# Improving a Nanobody Against a Bacterial SMI1/KNR4 Family Protein, One Variant at a Time

The target is an SMI1/KNR4 family protein from bacteria, and the binder is a nanobody, which meets its target mainly through three loops: CDR1, CDR2 and CDR3. Structures and binding effects alike were computed here; none was measured. Each variant below was built from the best design so far and compared with it. Residues are numbered sequentially along each chain.

Target sequence: MRVLEKVFNLRKFDLNDDVLVRVSDYFDEKSKDYNGFTLDEEEIRPLCNFVAQIESVDLASSSYVCTYGYEITNSKGEKSIYADALWIDTMLPISKIEELIEENGVVEPSYISCVGHSDEYGNGKVWIIDHEENNPYIIEMIDRDKINQMIILYWD

Starting binder sequence: QVQLQESGGGLVQAGGSLRLSCTTSGLNLNKRIISWFRQAPGEEREFVGAIRVLRGTTDYADSVKGRFTISRDNAKNTFYLQMNSLKTEDTAVYYCAATLRFLPPTAENINYWGQGTQVTVSS

In silico complex, binder last:
Amino acid sequence: MRVLEKVFNLRKFDLNDDVLVRVSDYFDEKSKDYNGFTLDEEEIRPLCNFVAQIESVDLASSSYVCTYGYEITNSKGEKSIYADALWIDTMLPISKIEELIEENGVVEPSYISCVGHSDEYGNGKVWIIDHEENNPYIIEMIDRDKINQMIILYWD
Amino acid sequence: QVQLQESGGGLVQAGGSLRLSCTTSGLNLNKRIISWFRQAPGEEREFVGAIRVLRGTTDYADSVKGRFTISRDNAKNTFYLQMNSLKTEDTAVYYCAATLRFLPPTAENINYWGQGTQVTVSS
């Protein structure tokens, strides 16, 4: 989780914000540091396969882990950035997303729908965490209404 | 600035009904559980019920199940606590509260509290 660690050294986020991290950055297979997501470690590989399949079918898609921008400490004293949702920018319909969930053996989400209208977000901002040559940077998405067609997958 | 504002409190006779409102502003509702708590004089705040905003699912304390109902308005930023079959032991200050959806809605996990509205149930 080096990208996220660097980002927290650069900026503190509001609890109202949604902080989007690319799936490949959040689930860094090299580090095998998955302990910030609500699903168990063995359930993460099907999720990553599912995202890869979406990207192969819809080349214009972008998939994010939607984090709270909020650091947690587990019972072992390990720090992570908690997340319980994916936000997927895709032209695929929800019925196809559900098909791909089943095909990849992904744990069934508690909730699947389009993200929402801006009046449901209050003053919270949406931030995208990206990087160039391992240097993270933050993009503020000023117009929340432009994200309302993204698909959210959420697990309790 | 995030605000939660309760309204609708008052005096009601036992067996009667009352509806409280909680108007939220500035709050990212997709990330929240909205809860109702109450506090009688000399007691700690007690959980009454909650709604998981994104899913719309509700949960209630045993003492109010079947009598109280939480709902959300069509404008999506106001929440109601419908209180039916009121008892004198329901007399309390009622608070609207918000926490992150992955945290249990206990008093120590609440991020934002309303100022409270008094409900008095007379015999």

In the starting model, the binder's CDR1 lay along target loops containing Asn16 and Glu120 to Asn123. Binder Asn28 hydrogen-bonded with target Asn16 and Asp18, while binder Lys31 reached the backbone of target Leu15 and Asp17. In CDR2, binder Arg52 and Arg55 paired with target Asp156, and binder Leu54 rested against target Tyr111 and Tyr154. In CDR3, binder Phe102 sat among target Tyr68, Tyr70 and Tyr82, beside binder Arg101, which paired with target Asp84.

Variant 1 was N30S/L54Y/L100N, with one substitution in each CDR. What it did, basically, was reduce predicted binding, and the starting design was kept. Binder Asn30 had made only slight contact with target Val115, Glu120 and Tyr121. Leu54 had packed against target Tyr111 and Tyr154, and Leu100 against target Tyr68. The variant's own contacts could not be modelled reliably. One plausible factor is that polar Asn100 suited Tyr68 less well than a greasy leucine.

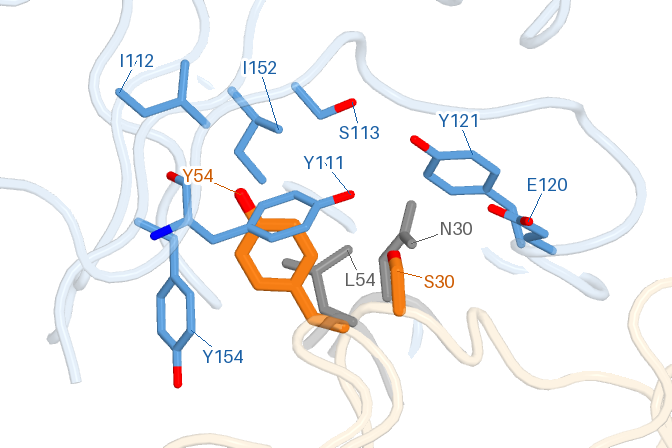
N30S and L54Y near target Tyr111, Tyr121 and Tyr154, with the old side chains in gray, the new ones in orange and the target's residues in blue. Here and below, any dashes link polar atoms that lie close in one sampled model; the text goes by what most predictions agree on, which may be fewer bonds.

Variant 2 was N30G/K31R/N111D, two substitutions in CDR1 and one in CDR3. Predicted binding of this binder to the target, given these changes, rose by a large margin, and the variant became the best design so far. Binder Arg31 kept its hydrogen bond to the backbone of target Asp17 and its packing on Tyr68, and added a salt bridge with target Asp18. That extra charge pairing may have helped. Gly30 touched only target Tyr121, and Asp111 had no steady contact, so their shares are unknown.

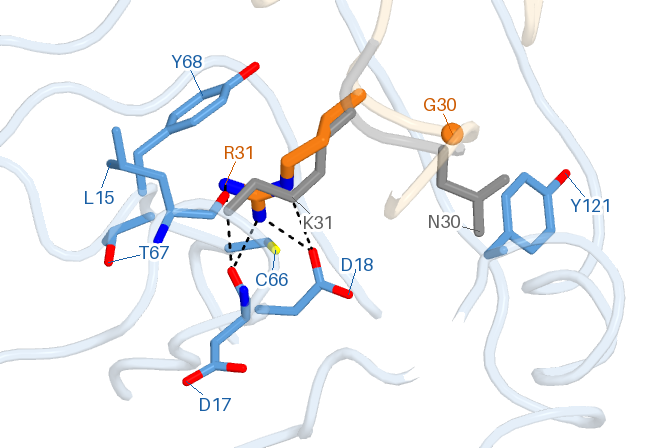
K31R and N30G near target Asp17, Asp18, Tyr68 and Tyr121.

Variant 3 was G26D/L27H/L54P, two substitutions in CDR1 and one in CDR2. It was built from the best design so far and, toward the target, was predicted to be much the weaker binder, so it was set aside. Binder Gly26 had hydrogen-bonded through its backbone to target Asn16, and Leu27 had done so with the backbone of target Gly122. Leu54 had packed on target Tyr111 and Tyr154. No reliable new contacts were available, but the smaller proline probably filled less of the space beside those tyrosines.

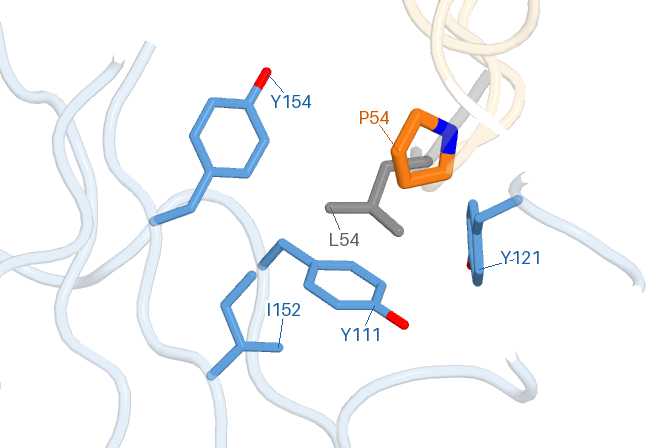
L54P, laid onto the earlier design's pose, near target Tyr111, Ile152 and Tyr154.

Variant 4 was G26S/G30R/F102L, with two substitutions in CDR1 and one in CDR3. It was predicted to bind the target far worse, and the best design did not change. Binder Phe102 had packed against target Tyr68, Tyr70 and Tyr82. Leucine is greasy but not aromatic, which may have cost something among three tyrosines. Gly26 had offered its backbone to target Asn16, and Gly30 had only brushed target Tyr121. The model did not settle where the new side chains went.

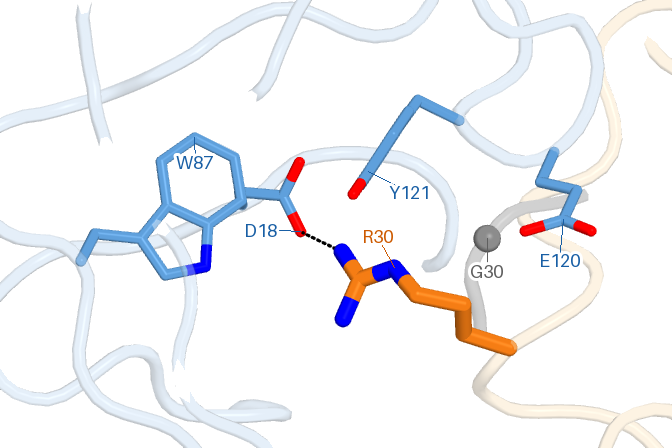
G30R near target Asp18, Trp87, Glu120 and Tyr121.

Variant 5 was G30Y/L54Y/R55N, one substitution in CDR1 and two in CDR2. Owing to these changes, the complex was predicted to weaken greatly, and the variant was not carried forward. Binder Arg55 had formed a salt bridge with target Asp156 and packed on target Ser110 and Tyr154. Asparagine carries no charge to answer that aspartate, a likely part of the loss. Leu54 had packed on target Tyr111 and Tyr154. What Tyr30 and Tyr54 touched instead remained uncertain.

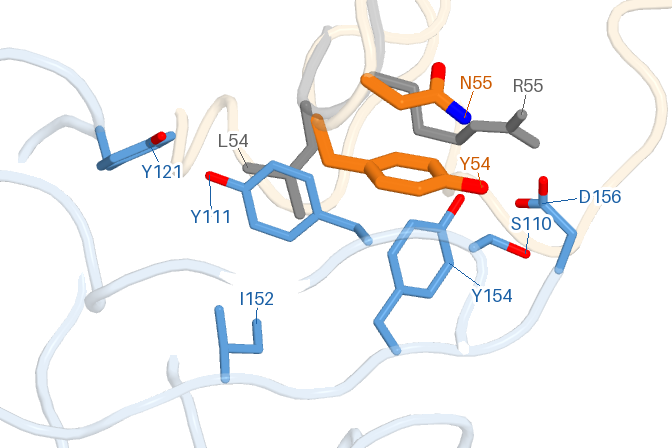
L54Y and R55N, laid onto the earlier design's pose, near target Tyr111, Tyr154 and Asp156.

Variant 6 was R52T/R101E/Y112D, one substitution in CDR2 and two in CDR3. When these were introduced into the best design so far, predicted binding was severely weakened, and that design stayed in place. Binder Arg52 had paired with target Asp156, and Arg101 with target Asp84. Glu101 would put a negative charge near the negative Asp84, so repulsion is a reasonable inference. Binder Tyr112 had made only slight contact with target Asn16. The three effects cannot be separated.

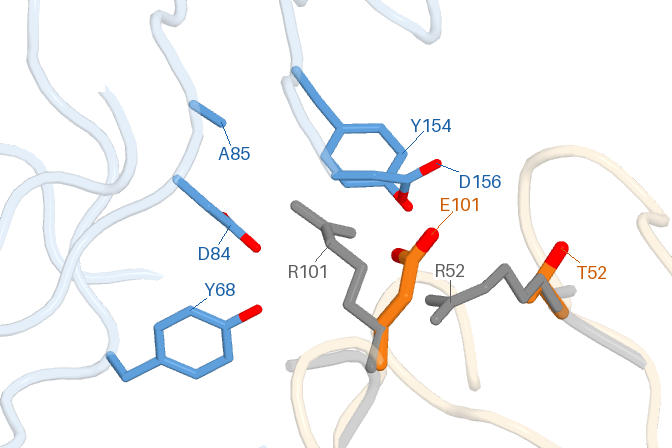
R101E and R52T, laid onto the earlier design's pose, near target Asp84, Tyr154 and Asp156.

Variant 7 was G26S/L27Y/R32L, all in CDR1. What it did, basically, was reduce predicted binding by a large margin, and the variant was dropped. Binder Arg32 had hydrogen-bonded with target Asn16, something leucine's side chain cannot do, which may account for some of the loss. Gly26 and Leu27 had used their backbones to bond with target Asn16 and Gly122. Whether those bonds survived is unknown, since the variant's placement was not trustworthy.

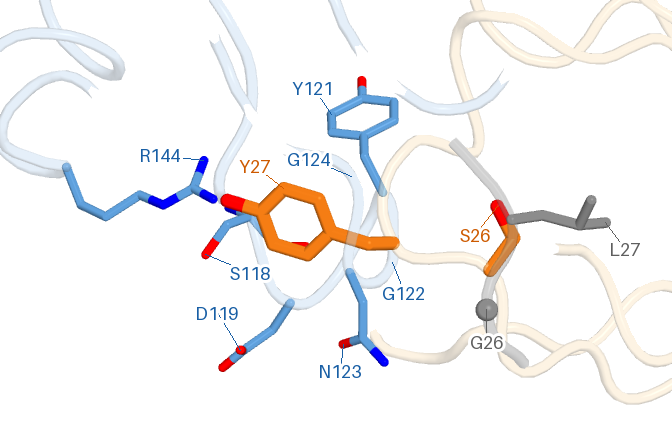
L27Y and G26S, laid onto the earlier design's pose, near target Asp119, Tyr121, Gly122 and Asn123.

Variant 8 was G30I/R31N/R52K, two substitutions in CDR1 and one in CDR2. Predicted binding of this binder to the target, given these changes, dropped steeply, leaving the best design as before. Binder Arg31 had paired with target Asp18, bonded to the backbone of Asp17 and packed on Tyr68. Neutral asparagine could not keep the salt bridge, a probable contributor. Lys52 retained the positive charge that Arg52 had used with target Asp156, yet the combination still failed to compete.

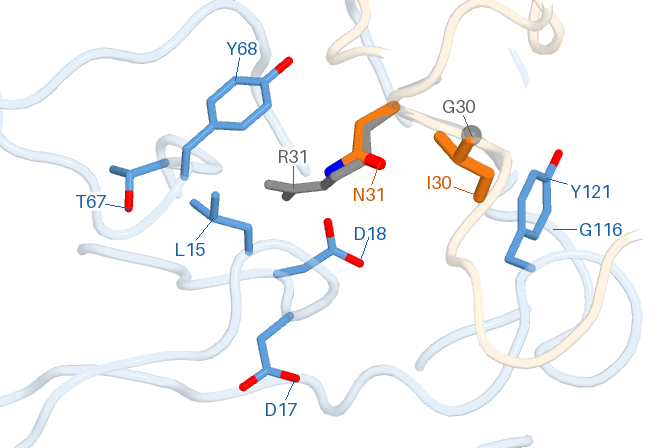
R31N and G30I, laid onto the earlier design's pose, near target Asp17, Asp18, Tyr68 and Tyr121.

Variant 9 was L29F/G30E/L54R, two substitutions in CDR1 and one in CDR2. It was built from the best design so far and, toward the target, was predicted to be by far the weaker binder; nothing was carried forward. Binder Leu29 and Gly30 had both made light contact with target Tyr121, and Leu29 also with target Glu120. Glu30 would bring negative charge close to that glutamate, perhaps unfavorably. Arg54 replaced a leucine that had packed on target Tyr111 and Tyr154.

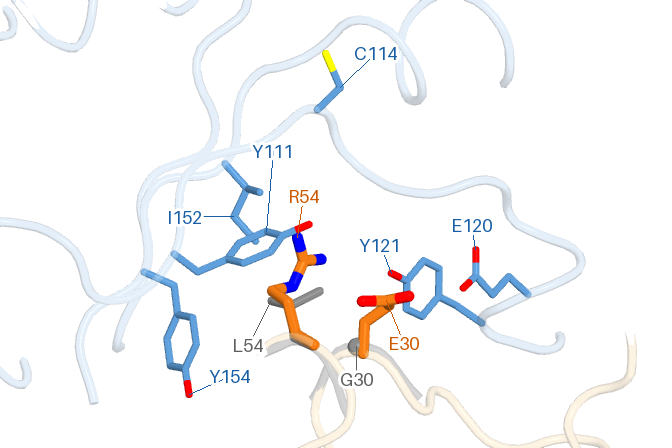
L54R and G30E, laid onto the earlier design's pose, near target Tyr111, Glu120, Tyr121 and Tyr154.

Variant 10 was L29W/R55Y/F102Y, one substitution in each CDR. It was predicted to bind the target far worse, and the best design held its place. Tyr55 lacked the charge with which binder Arg55 had paired with target Asp156, a likely cost. Tyr102 remained aromatic, like the Phe102 that had packed on target Tyr68, Tyr70 and Tyr82, but that did not rescue the combination. Trp29 replaced a leucine in light contact with target Glu120 and Tyr121.

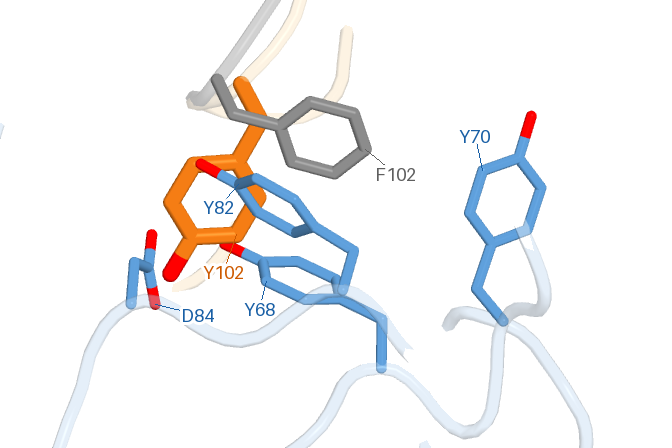
F102Y, laid onto the earlier design's pose, near target Tyr68, Tyr70, Tyr82 and Asp84.

Variant 11 was G30I/R52Q/L54F, one substitution in CDR1 and two in CDR2. Owing to these changes, the complex was predicted to weaken greatly, so the variant was discarded. Neutral Gln52 could not form the salt bridge that binder Arg52 had made with target Asp156, which may explain part of the drop. Phe54 was still greasy, like the Leu54 that had packed on target Tyr111 and Tyr154. Ile30 stood where glycine had barely met target Tyr121.

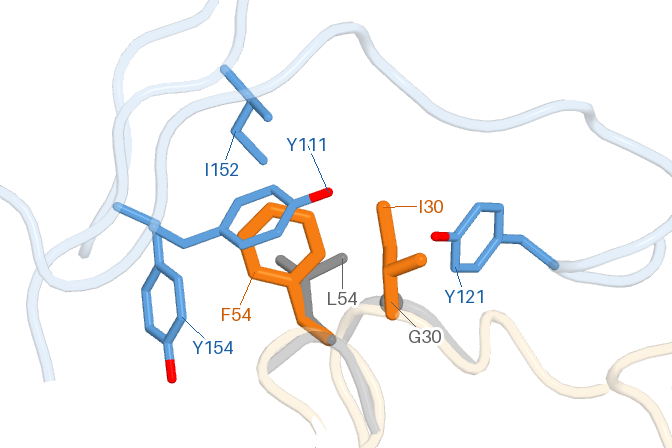
L54F and G30I, laid onto the earlier design's pose, near target Tyr111, Tyr121, Ile152 and Tyr154.

Variant 12 was L27P/R52Y/R55K, one substitution in CDR1 and two in CDR2. When these were introduced into the best design so far, predicted binding was severely weakened, and that design remained the reference. Binder Arg52 and Arg55 had both paired with target Asp156; now only Lys55 carried a positive charge there, and that reduction may have hurt. Pro27 replaced a leucine whose backbone had bonded with the backbone of target Gly122, so CDR1 could share the blame.

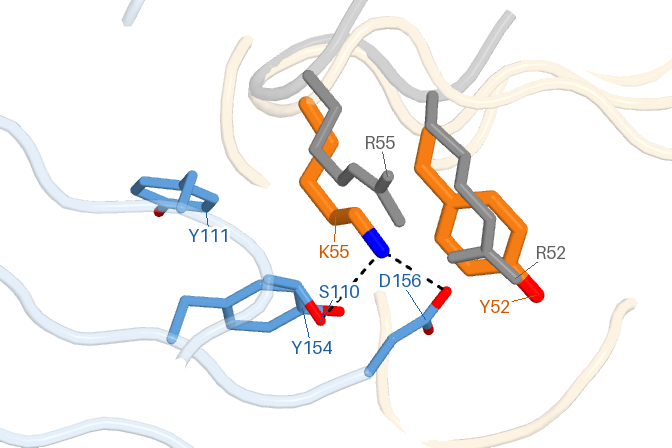
R55K and R52Y near target Ser110, Tyr111, Tyr154 and Asp156.

Variant 13 was R55L/R101M/F102W, one substitution in CDR2 and two in CDR3. What it did, basically, was reduce predicted binding by a large margin, and it was not kept. Binder Arg55 had paired with target Asp156, and Arg101 with target Asp84. Leucine and methionine are uncharged, so both pairings would be lost, the likeliest reason for the drop. Trp102 kept an aromatic ring near target Tyr68, Tyr70 and Tyr82, though its actual contacts were unresolved.

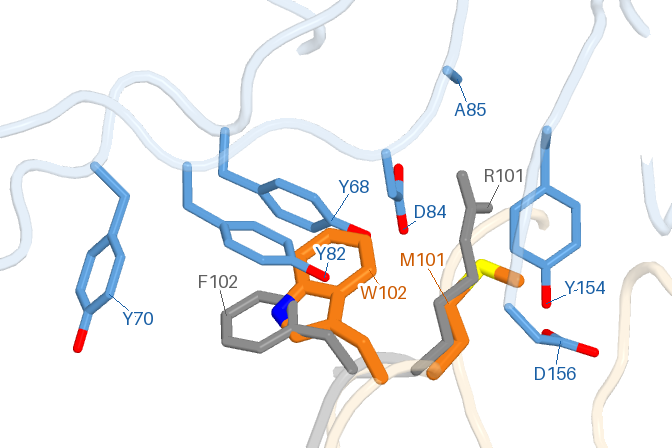
F102W and R101M, laid onto the earlier design's pose, near target Tyr68, Tyr70, Tyr82 and Asp84.

Variant 14 was L27V/L54M/R55H, one substitution in CDR1 and two in CDR2. Predicted binding of this binder to the target, given these changes, dropped steeply, and the best design was unchanged. Val27 and Met54 were fairly conservative replacements for greasy leucines. His55 was the larger change: histidine is often neutral, so it may have answered target Asp156 less well than arginine. The contacts do not show which of the three mattered most.

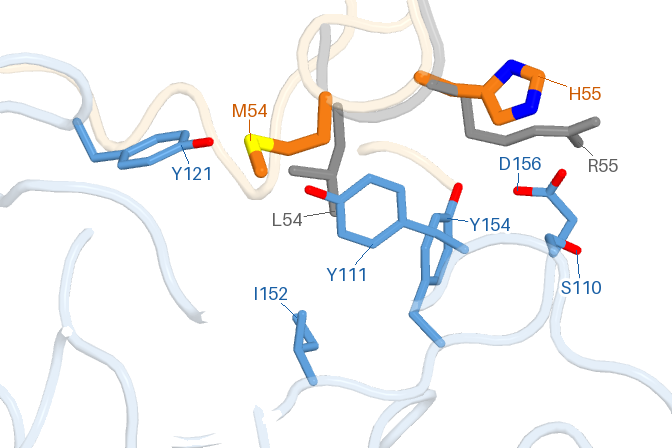
R55H and L54M, laid onto the earlier design's pose, near target Ser110, Tyr111, Tyr154 and Asp156.

Variant 15 was G30F/R32F/I110A, two substitutions in CDR1 and one in CDR3. It was built from the best design so far and, toward the target, was predicted to be the stronger binder, by a plain margin; it became the new best. Binder Phe30 packed on target Ala85, Tyr121, Ile152 and Tyr154, where glycine had barely touched Tyr121. This added greasy, aromatic contact probably helped. Phe32 gave up a hydrogen bond to target Asn16 and packed on target Leu15. Residue 110 had no steady contact before or after. The gain came despite losses in CDR2: the model no longer showed the salt bridge from binder Arg52 to target Asp156, or Arg55 packing on target Tyr154.

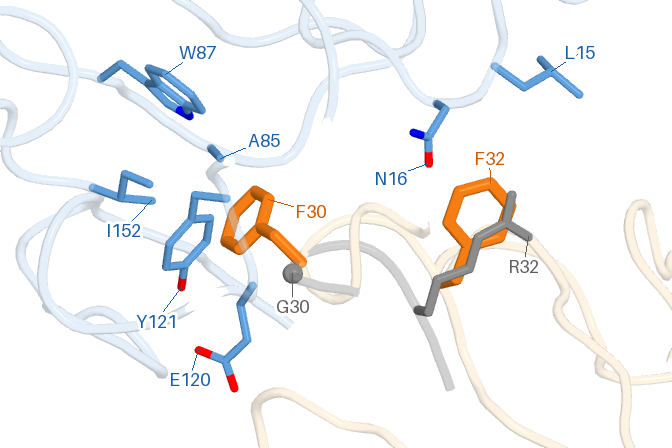
G30F and R32F near target Leu15, Ala85, Tyr121 and Ile152.

Variant 16 was N28I/R101I/F102L, one substitution in CDR1 and two in CDR3. It was predicted to bind the target far worse, and the new best stayed. Binder Asn28 had used its side chain to bond with target Asp18 and the backbone of target Asn16. Isoleucine's side chain cannot hydrogen-bond, a likely loss. Arg101 had paired with target Asp84, and Phe102 had packed on target Tyr68, Tyr70, Ile72 and Tyr82, so CDR3 may have contributed as well.

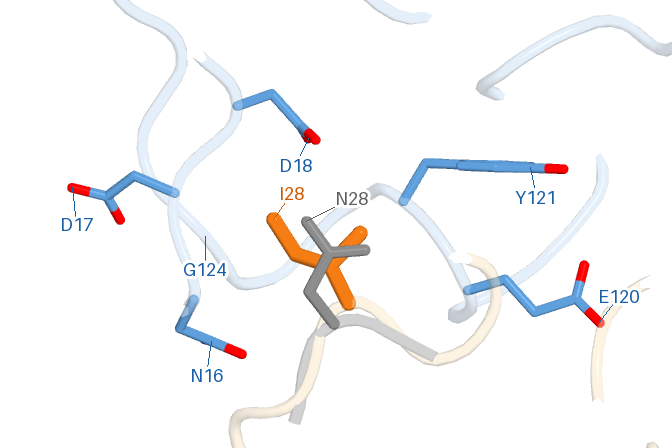
N28I, laid onto the earlier design's pose, near target Asn16, Asp17, Asp18 and Tyr121.

Variant 17 was N28Y/R31K/F32Y, all in CDR1. Owing to these changes, the complex was predicted to weaken greatly, and the variant went no further. Binder Asn28 had bonded with target Asn16 and Asp18, and the much bulkier tyrosine may not have fitted the same spot. Arg31 had bonded to the backbone of target Leu15, Asp17, Thr67 and Tyr68 and paired with Asp18. Phe32 had packed on target Leu15. The new contacts could not be assigned with confidence.

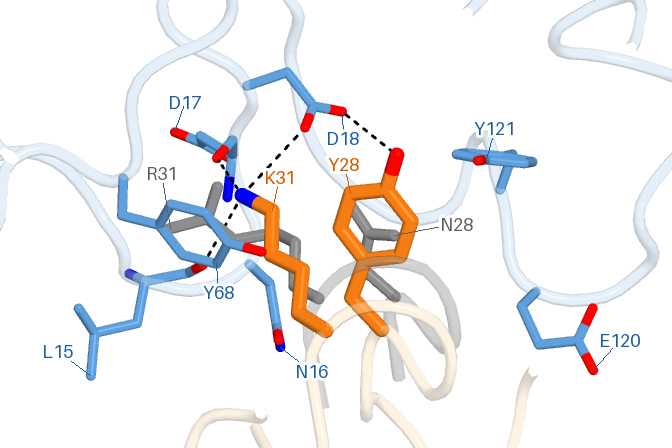
R31K and N28Y near target Asn16, Asp17, Asp18 and Tyr68.

Variant 18 was R31K/F32Y/F102H, two substitutions in CDR1 and one in CDR3. When these were introduced into the best design so far, predicted binding was weakened, plainly but not drastically, and the variant was not adopted. Binder Lys31 still reached the backbone of target Leu15 and Asp17 and packed on Tyr68, but lost the salt bridge with Asp18, a probable cost. Tyr32 only grazed target Leu15 and Asn16. His102 gained a hydrogen bond to target Tyr70 but no longer packed on Ile72.

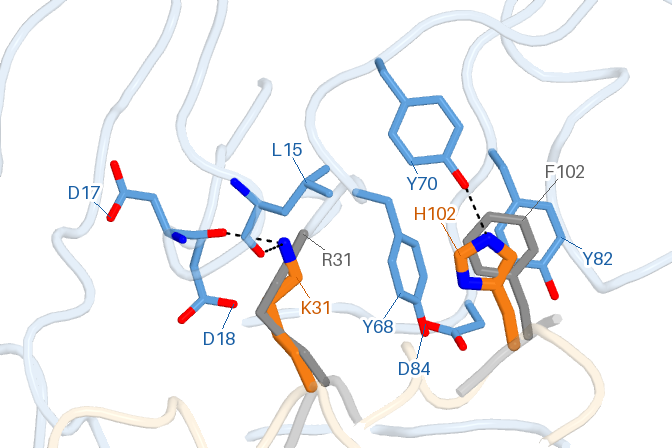
R31K and F102H near target Asp17, Asp18, Tyr68, Tyr70 and Tyr82.

The overall best was therefore variant 15, predicted to bind far better than the starting design. It differs from the start by N30F/K31R/R32F/I110A/N111D, and its modelled interface carries moderate confidence.

Final binder sequence: QVQLQESGGGLVQAGGSLRLSCTTSGLNLFRFIISWFRQAPGEEREFVGAIRVLRGTTDYADSVKGRFTISRDNAKNTFYLQMNSLKTEDTAVYYCAATLRFLPPTAENADYWGQGTQVTVSS

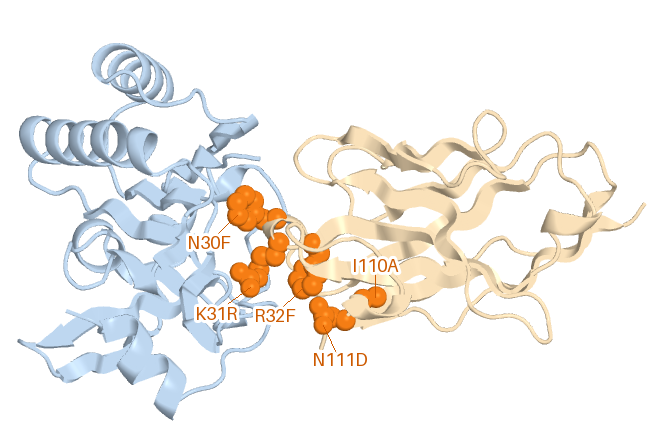
The whole final complex, with the target in pale blue, the binder in pale orange and the side chains that differ from the start as orange spheres.

What does this target want from a binder? The predictions favor a CDR1 that combines polar, charged and greasy contacts. Asn28 suits target Asn16 and Asp18, and both replacements tried there came with large losses. Arginine at 31 looks better than lysine or asparagine, in line with its salt bridge to target Asp18. Phenylalanine at 30 found a greasy, aromatic patch, although tyrosine and isoleucine there appeared only in losing combinations with other changes. Phenylalanine at 32 is also favored, more tentatively. Gly26 and Leu27 are best left alone, since every variant that altered them lost.

In CDR2, the predictions favor leucine at 54 beside target Tyr111 and Tyr154, and arginine at 55 facing target Asp156. Arginine at 52 is also worth keeping, though its salt bridge was absent from the final model. In CDR3, they favor arginine at 101 for target Asp84, phenylalanine at 102 among the target's tyrosines, and probably leucine at 100. Merely keeping a positive charge at 52 or 55, or an aromatic ring at 102, did not save the variants that tried it. The changes to avoid are those that remove positive charge facing the target's aspartates or disturb the packing around its tyrosines. Because substitutions always came in threes, each of these lessons is a well-supported guess rather than an isolated effect.